# Side-chain swaps in a nanobody directed at an XdhC family protein

The target is an XdhC family protein from Paracidovorax avenae, possibly a single domain of it. Its site comprises a helical stretch, rich in charged residues, and the neighbouring loops.

Target sequence: MALTSPLHALLQGLAARPACLVEVESIQGSVPRERGAWMAVFADGPLLGTIGGGRLEWDAVREARARLSAPAPAAPPVVRFALGPSLGQCCGGVVHLRFTRVEAPDREALARHRAPARAPG

Starting nanobody: QVQLVESGGGSVQAGGSLRLSCAASGVTSSIYDMGWFRQAPGKQREFVAAIILKEGITYYADSVKGRFTITRDNAKNTMYLQMDSLKPEDTAVYYCNARRVSSSGKAYDYWGQGTQVTVSS

The two are predicted to dock like this:
Amino acid sequence: MALTSPLHALLQGLAARPACLVEVESIQGSVPRERGAWMAVFADGPLLGTIGGGRLEWDAVREARARLSAPAPAAPPVVRFALGPSLGQCCGGVVHLRFTRVEAPDREALARHRAPARAPG
Amino acid sequence: QVQLVESGGGSVQAGGSLRLSCAASGVTSSIYDMGWFRQAPGKQREFVAAIILKEGITYYADSVKGRFTITRDNAKNTMYLQMDSLKPEDTAVYYCNARRVSSSGKAYDYWGQGTQVTVSS
């Protein structure tokens, strides 16, 4: 039985601890997922959602977890990834990922603005 | 200080299999993921596979997905790459990578010396 959507699981998890939301903000060329695709990363445990797998996700998880472990605000919120063989992707495109720390007070806003119609696509 | 030693490389005919090992030693308790990269002569080093150690979450380059399997043995601080259905284009030096985070949140990469894999047609 598929019990929860990634959004529902995110909202449940935020009751106990913060997460880093990783969103595809913009794309150029051929990329794994569309703009608006997202995943959520907690300091440990399963990932929620997806931005397309491969090295892109591997590096995004590292970045998200680093942001969760350090006091925040110096890191730029958007990071550019050029896709290709060095990232293990078959197609050469560019993805900009937005990294956002989210916490329990953000749950209501997330529920309103992250309707599951697009994720997990 | 982390030291990585690869083993299991060698020569095999196309369609064959090899299993690479990467043993980690030194200050290994803070290693959070490990991966494999490869470099053929005259080419850039490219991503092959990775595993997030705590969750067992795996990632693969498109070129090896379905043929290669990354696993780990928690008791031995050892990561493996099972390579099946090998092709001549898999010929390369394979490098083990480990990523750790210090107590201050700073990220470090460690690399092995590499092991040669040669696939003949």

Numbering is sequential along each chain, not by an antibody scheme. Initially, the binder's Asp33, Phe37, Phe47, Ala50 and Tyr59 surround target Trp58. All structures and outcomes here come from computational prediction, not from experiment. Each mutant is compared with the parent sequence, the best design up to that point.

## Phe29

Phenylalanine in place of Ser29 is predicted to destabilize the complex greatly. This CDR1 serine has no steady contact with the target, and the mutant cannot be placed confidently, so contacts do not explain the loss.

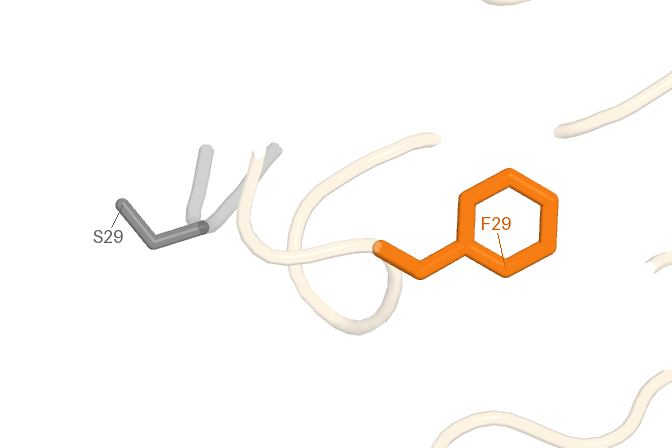
Phenylalanine (orange) in place of Ser29 (gray), with no target residue, otherwise blue, close enough to draw. Each close-up shows one of several predicted models, with close polar atoms joined by dashes; the text follows the consensus of the predictions, so the two can differ.

## Arg54, Ser59 and Glu99

Arginine in place of Lys54, serine in place of Tyr59 and glutamate in place of Arg99 bring a large predicted destabilization. In the parent sequence, Lys54 forms a salt bridge with target Asp44, Tyr59 lies against target Gly53, Gly54, Glu57 and Trp58, and Arg99 meets target Arg62. No reliable pose emerges. Losing the broad tyrosine ring is one plausible cause, although the swaps are not separated.

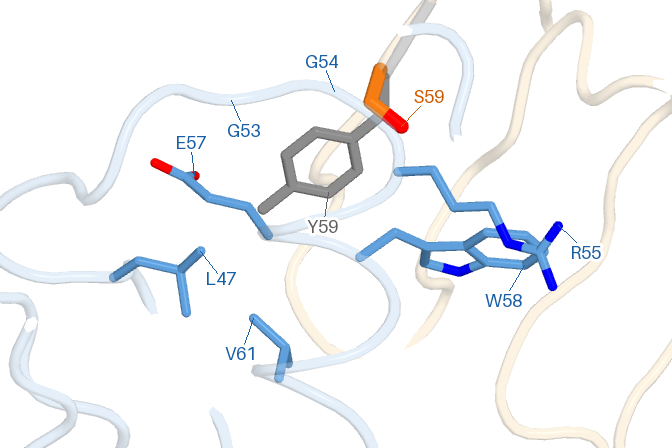
Serine in place of Tyr59, with target Gly53, Gly54, Glu57 and Trp58.

## Met99

Methionine in place of Arg99 is predicted to destabilize the complex severely. It removes a positive charge beside target Arg62, which might seem helpful, yet the binder's position becomes uncertain. Arginine's polar tip may therefore contribute more than the repulsion costs.

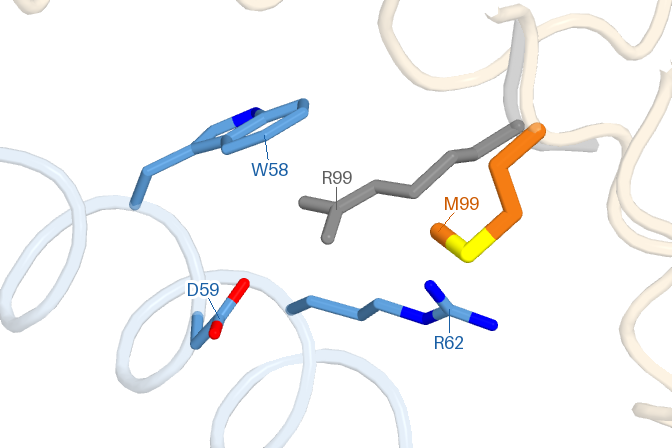
Methionine in place of Arg99, with target Trp58, Asp59 and Arg62.

## Asp102

With aspartate in place of Ser102, the predicted complex is far less stable. This CDR3 serine makes no consistent target contact and the mutant has no dependable pose, leaving the cause unclear.

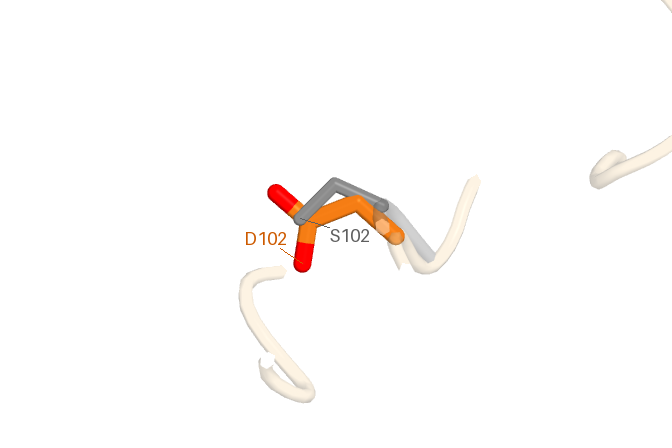
Aspartate in place of Ser102, with no target residue nearby.

## Leu52, Ile101 and Thr107

Leucine in place of Ile52, isoleucine in place of Val101 and threonine in place of Ala107 are together predicted to stabilize the complex. Ile52 rests on target Val61, whereas Leu52 only brushes it and target Leu47, Trp58 and Arg65. In CDR3, previously unengaged positions now reach the helix: Ile101 lies against target Arg65 and Ala66, and Thr107 against target Arg62. Arginine's hydrocarbon stem offers a packing surface that these larger side chains may exploit, though no single swap can be credited. All three enter the parent sequence.

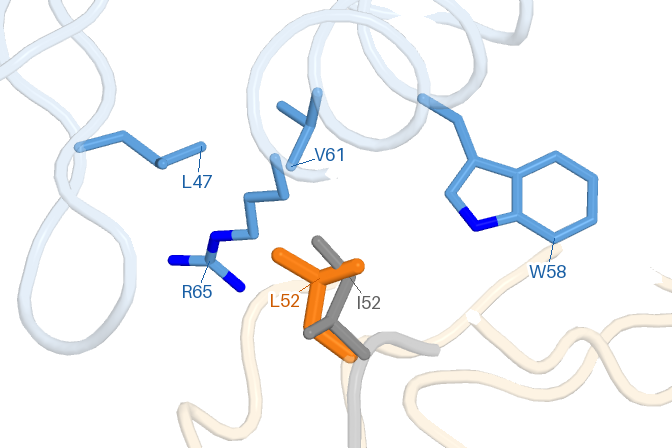
Leucine in place of Ile52, with target Leu47, Trp58, Val61 and Arg65.

## Phe29 revisited

In the updated parent sequence, phenylalanine in place of Ser29 is again predicted to be strongly destabilizing. Ser29 still lacks a steady partner, and no convincing pose results. The repetition suggests an indirect effect, perhaps on the shape of CDR1.

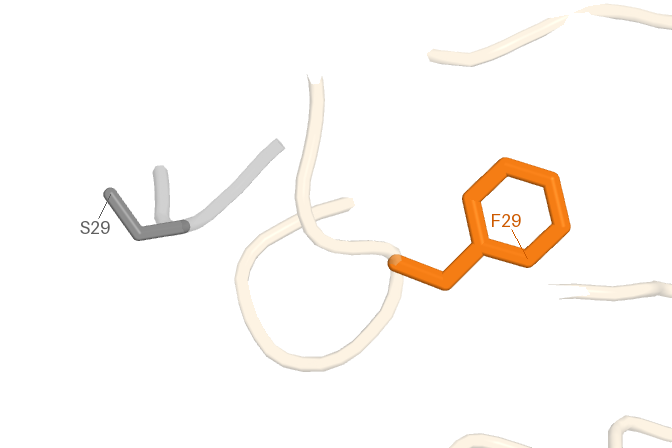
Phenylalanine in place of Ser29, with no target residue in drawing range.

## Trp33, Trp50 and Val104

Tryptophan in place of both Asp33 and Ala50, with valine in place of Ser104, sharply destabilizes the modelled complex. Asp33 and Ala50 sit against target Trp58, the aspartate also hydrogen bonding to it, while Ser104 grazes target Ala70 and Pro71. The mutant's placement is unresolved, possibly because the bulky rings crowd out the target's tryptophan.

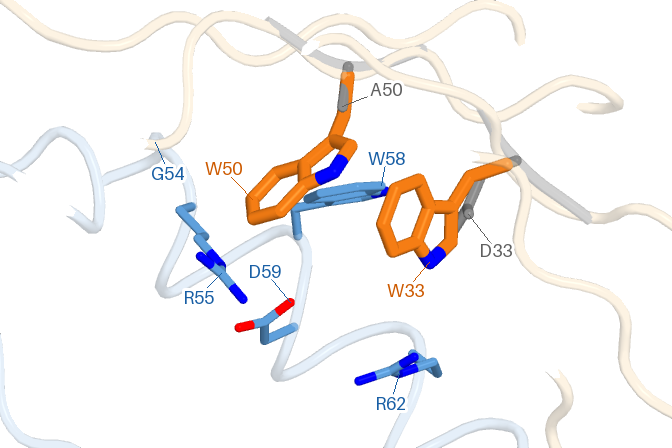
Tryptophan in place of Asp33 and Ala50, with target Arg55, Trp58 and Arg62.

## Phe52, Thr101 and Val104

Phenylalanine in place of Leu52, threonine in place of Ile101 and valine in place of Ser104 are predicted to destabilize the complex greatly. Of the original residues, only Ile101 packs closely, against target Arg65 and Ala66. Threonine offers less nonpolar surface and phenylalanine may crowd position 52, but without a trustworthy pose both explanations are tentative.

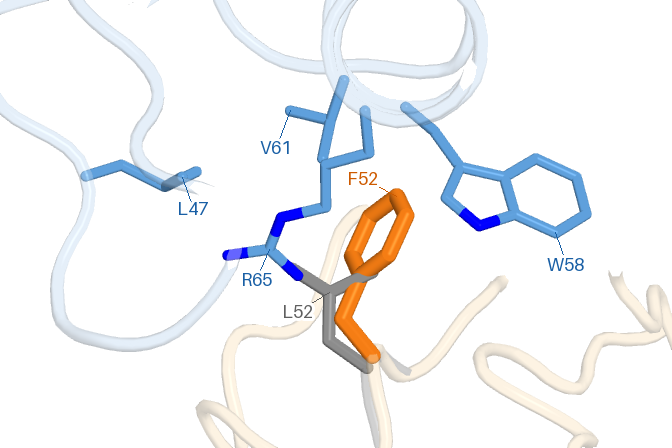
Phenylalanine in place of Leu52, with target Leu47, Trp58, Val61 and Arg65.

## Gln55, Ile59 and Tyr109

A large predicted destabilization follows from glutamine in place of Glu55, isoleucine in place of Tyr59 and tyrosine in place of Asp109. Glu55 and Asp109 form salt bridges with target Arg65 and Arg62, respectively, which neutral replacements cannot keep. Losing these charges, the Tyr59 ring, or both may explain why no clear pose appears.

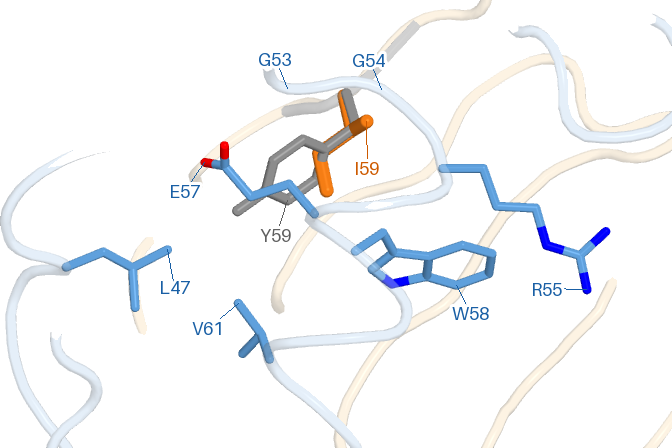
Isoleucine in place of Tyr59, with target Gly53, Gly54, Glu57 and Trp58.

## His33, Lys99 and Ser105

The mutant with histidine in place of Asp33, lysine in place of Arg99 and serine in place of Gly105 is predicted to form a much less stable complex. In the parent sequence, Arg99 now pairs with target Asp59 and hydrogen bonds to the backbone of target Trp58, the residue Asp33 also engages. Gly105 only skims the target. The new contacts are uncertain, but lysine may miss arginine's bonding geometry, and histidine may fit poorly.

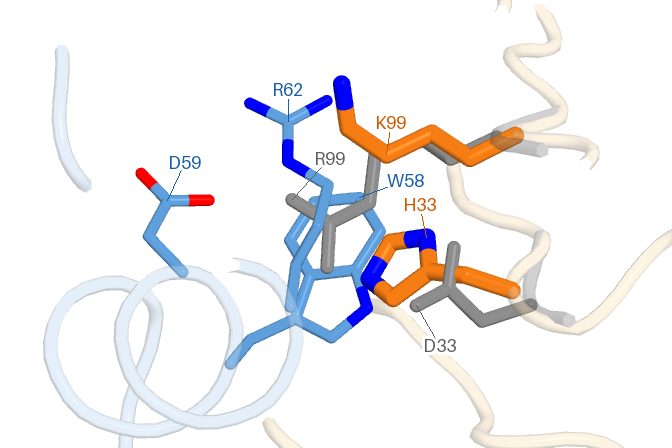
Lysine in place of Arg99 and histidine in place of Asp33, with target Trp58, Asp59 and Arg62.

## Val52, Leu99 and Gln105

Valine in place of Leu52, leucine in place of Arg99 and glutamine in place of Gly105 are predicted to destabilize the complex severely, leaving no credible pose. Leu52 and Gly105 touch the target only lightly. Like methionine, leucine cannot replace the salt bridge from Arg99 to target Asp59, a likely contributor.

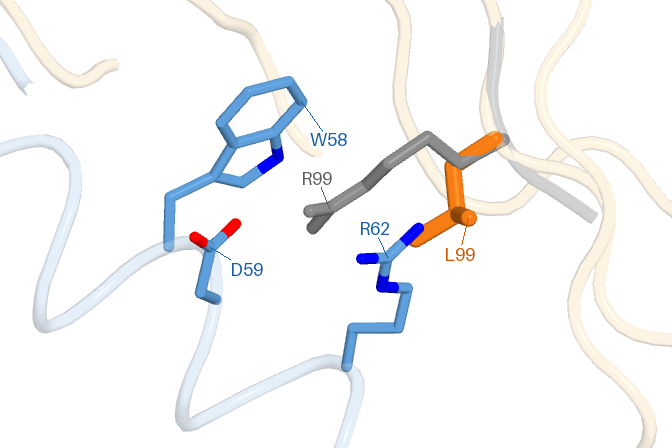
Leucine in place of Arg99, with target Trp58, Asp59 and Arg62.

## Ile52, Val101 and Pro103

With isoleucine in place of Leu52, valine in place of Ile101 and proline in place of Ser103, the modelled complex is heavily destabilized and its arrangement doubtful. The first two swaps restore starting residues, probably giving up packing against target Arg65 and Ala66. Ser103 merely grazes target Ser69, but proline could also distort CDR3.

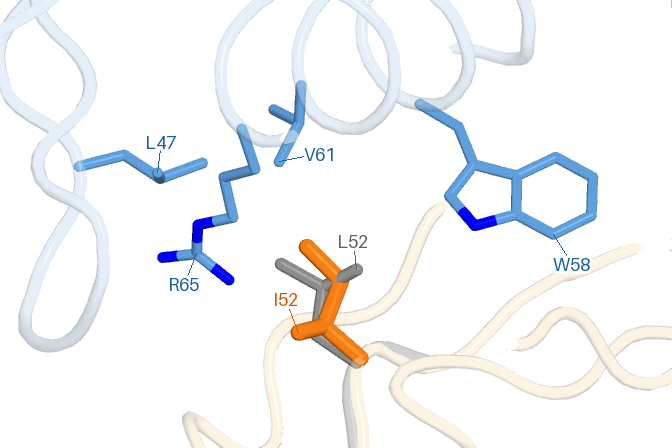
Isoleucine in place of Leu52, with target Leu47, Trp58, Val61 and Arg65.

## Met35, Pro50 and Val101

Methionine in place of Gly35, proline in place of Ala50 and valine in place of Ile101 are predicted to be highly destabilizing. Gly35 and Ala50 border target Trp58, where added bulk or a constrained backbone may spoil the fit, and valine shortens the reach toward the helix. No firm pose is available to distinguish these effects.

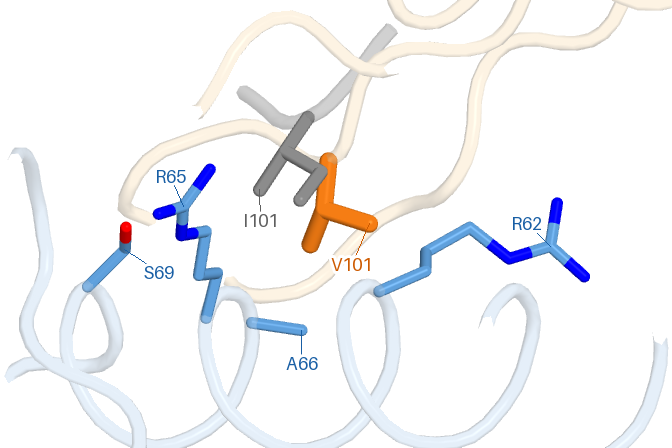
Valine in place of Ile101, with target Arg62, Arg65 and Ala66.

## Gln32

Glutamine in place of Tyr32 is predicted to stabilize the complex greatly. The tyrosine brushes target Ser69, and the glutamine touches target Ala43 and Arg65 just as lightly. Elsewhere, binder Lys54 regains the packing and salt bridge with target Asp44 seen in the starting design. The benefit may thus be indirect, with a slimmer CDR1 side chain letting CDR2 settle against the target loop. Gln32 joins the parent sequence.

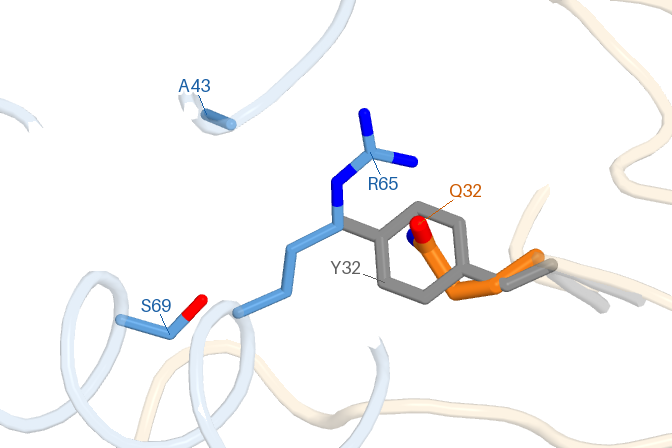
Glutamine in place of Tyr32, with target Ala43, Arg65 and Ser69.

## Asn59

Asparagine in place of Tyr59 strongly destabilizes the predicted complex. The tyrosine covers target Gly53, Gly54, Glu57 and Trp58, whereas the mutant cannot be positioned reliably. Glycines leave the backbone exposed to a flat ring, and asparagine is probably too small to cover it. This isolated swap agrees with the mutants carrying serine or isoleucine here.

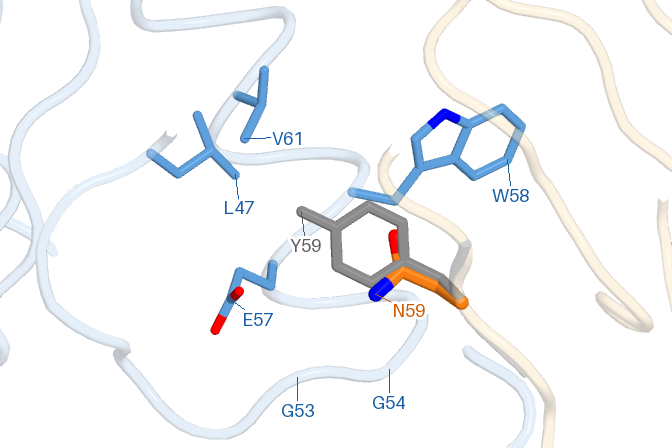
Asparagine in place of Tyr59, with target Gly53, Gly54, Glu57 and Trp58.

## Phe55, Lys57 and Thr103

Phenylalanine in place of Glu55, lysine in place of Ile57 and threonine in place of Ser103 are predicted to destabilize the complex sharply. Phe55 rests on target Asp44 and Gly45 but lacks glutamate's hydrogen bond to that glycine's backbone and its salt bridge with target Arg65. Lys57 trades packing against target Leu47 for a glancing contact with target Glu57, while Thr103 grazes target Ser69 as serine does. Binder Lys54 also loses its packing on target Asp44. A hydrogen bond gained between binder Tyr59 and target Glu57 apparently cannot compensate.

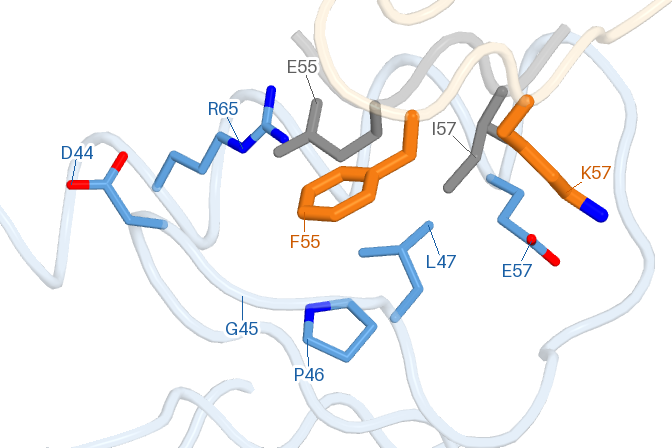
Phenylalanine in place of Glu55 and lysine in place of Ile57, with target Asp44, Gly45, Leu47, Glu57 and Arg65.

## The design with Gln32, Leu52, Ile101 and Thr107

The best design overall carries these four swaps. Its interface is modelled with confidence, and its complex is predicted to be far more stable than the starting one.

Final sequence: QVQLVESGGGSVQAGGSLRLSCAASGVTSSIQDMGWFRQAPGKQREFVAAILLKEGITYYADSVKGRFTITRDNAKNTMYLQMDSLKPEDTAVYYCNARRISSSGKTYDYWGQGTQVTVSS

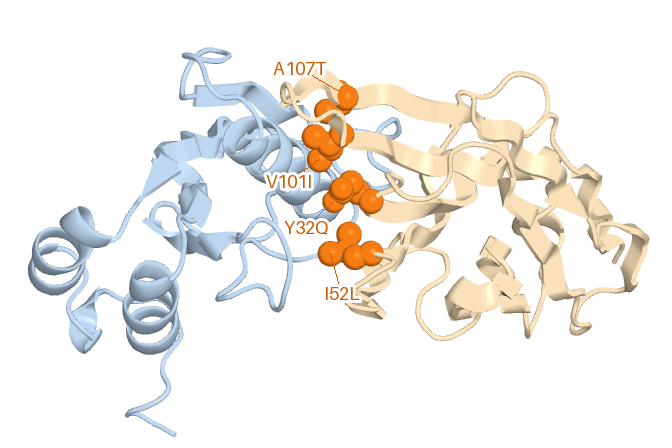
The whole final complex, with the target pale blue, the binder pale orange and the changed side chains as orange spheres.

The predictions favor a binder that encloses target Trp58 with aromatic Phe37, Phe47 and Tyr59, a small Ala50 and a hydrogen-bonding Asp33. Around this core they favor complementary charges: binder Lys54, Glu55, Arg99 and Asp109 pair with target Asp44, Arg65, Asp59 and Arg62, respectively. Nonpolar Ile57 covers target Leu47, while Ile101 and Thr107 pack along the helix.

Single swaps most directly support tyrosine at binder position 59, arginine at 99 and glutamine at 32. The other preferences rest on modelled contacts or combined swaps. The predictions argue against crowding target Trp58, neutralizing the salt bridges or shrinking Tyr59. They also disfavor Phe29 and Asp102 in the binder, so a position without steady contacts is not necessarily free to vary.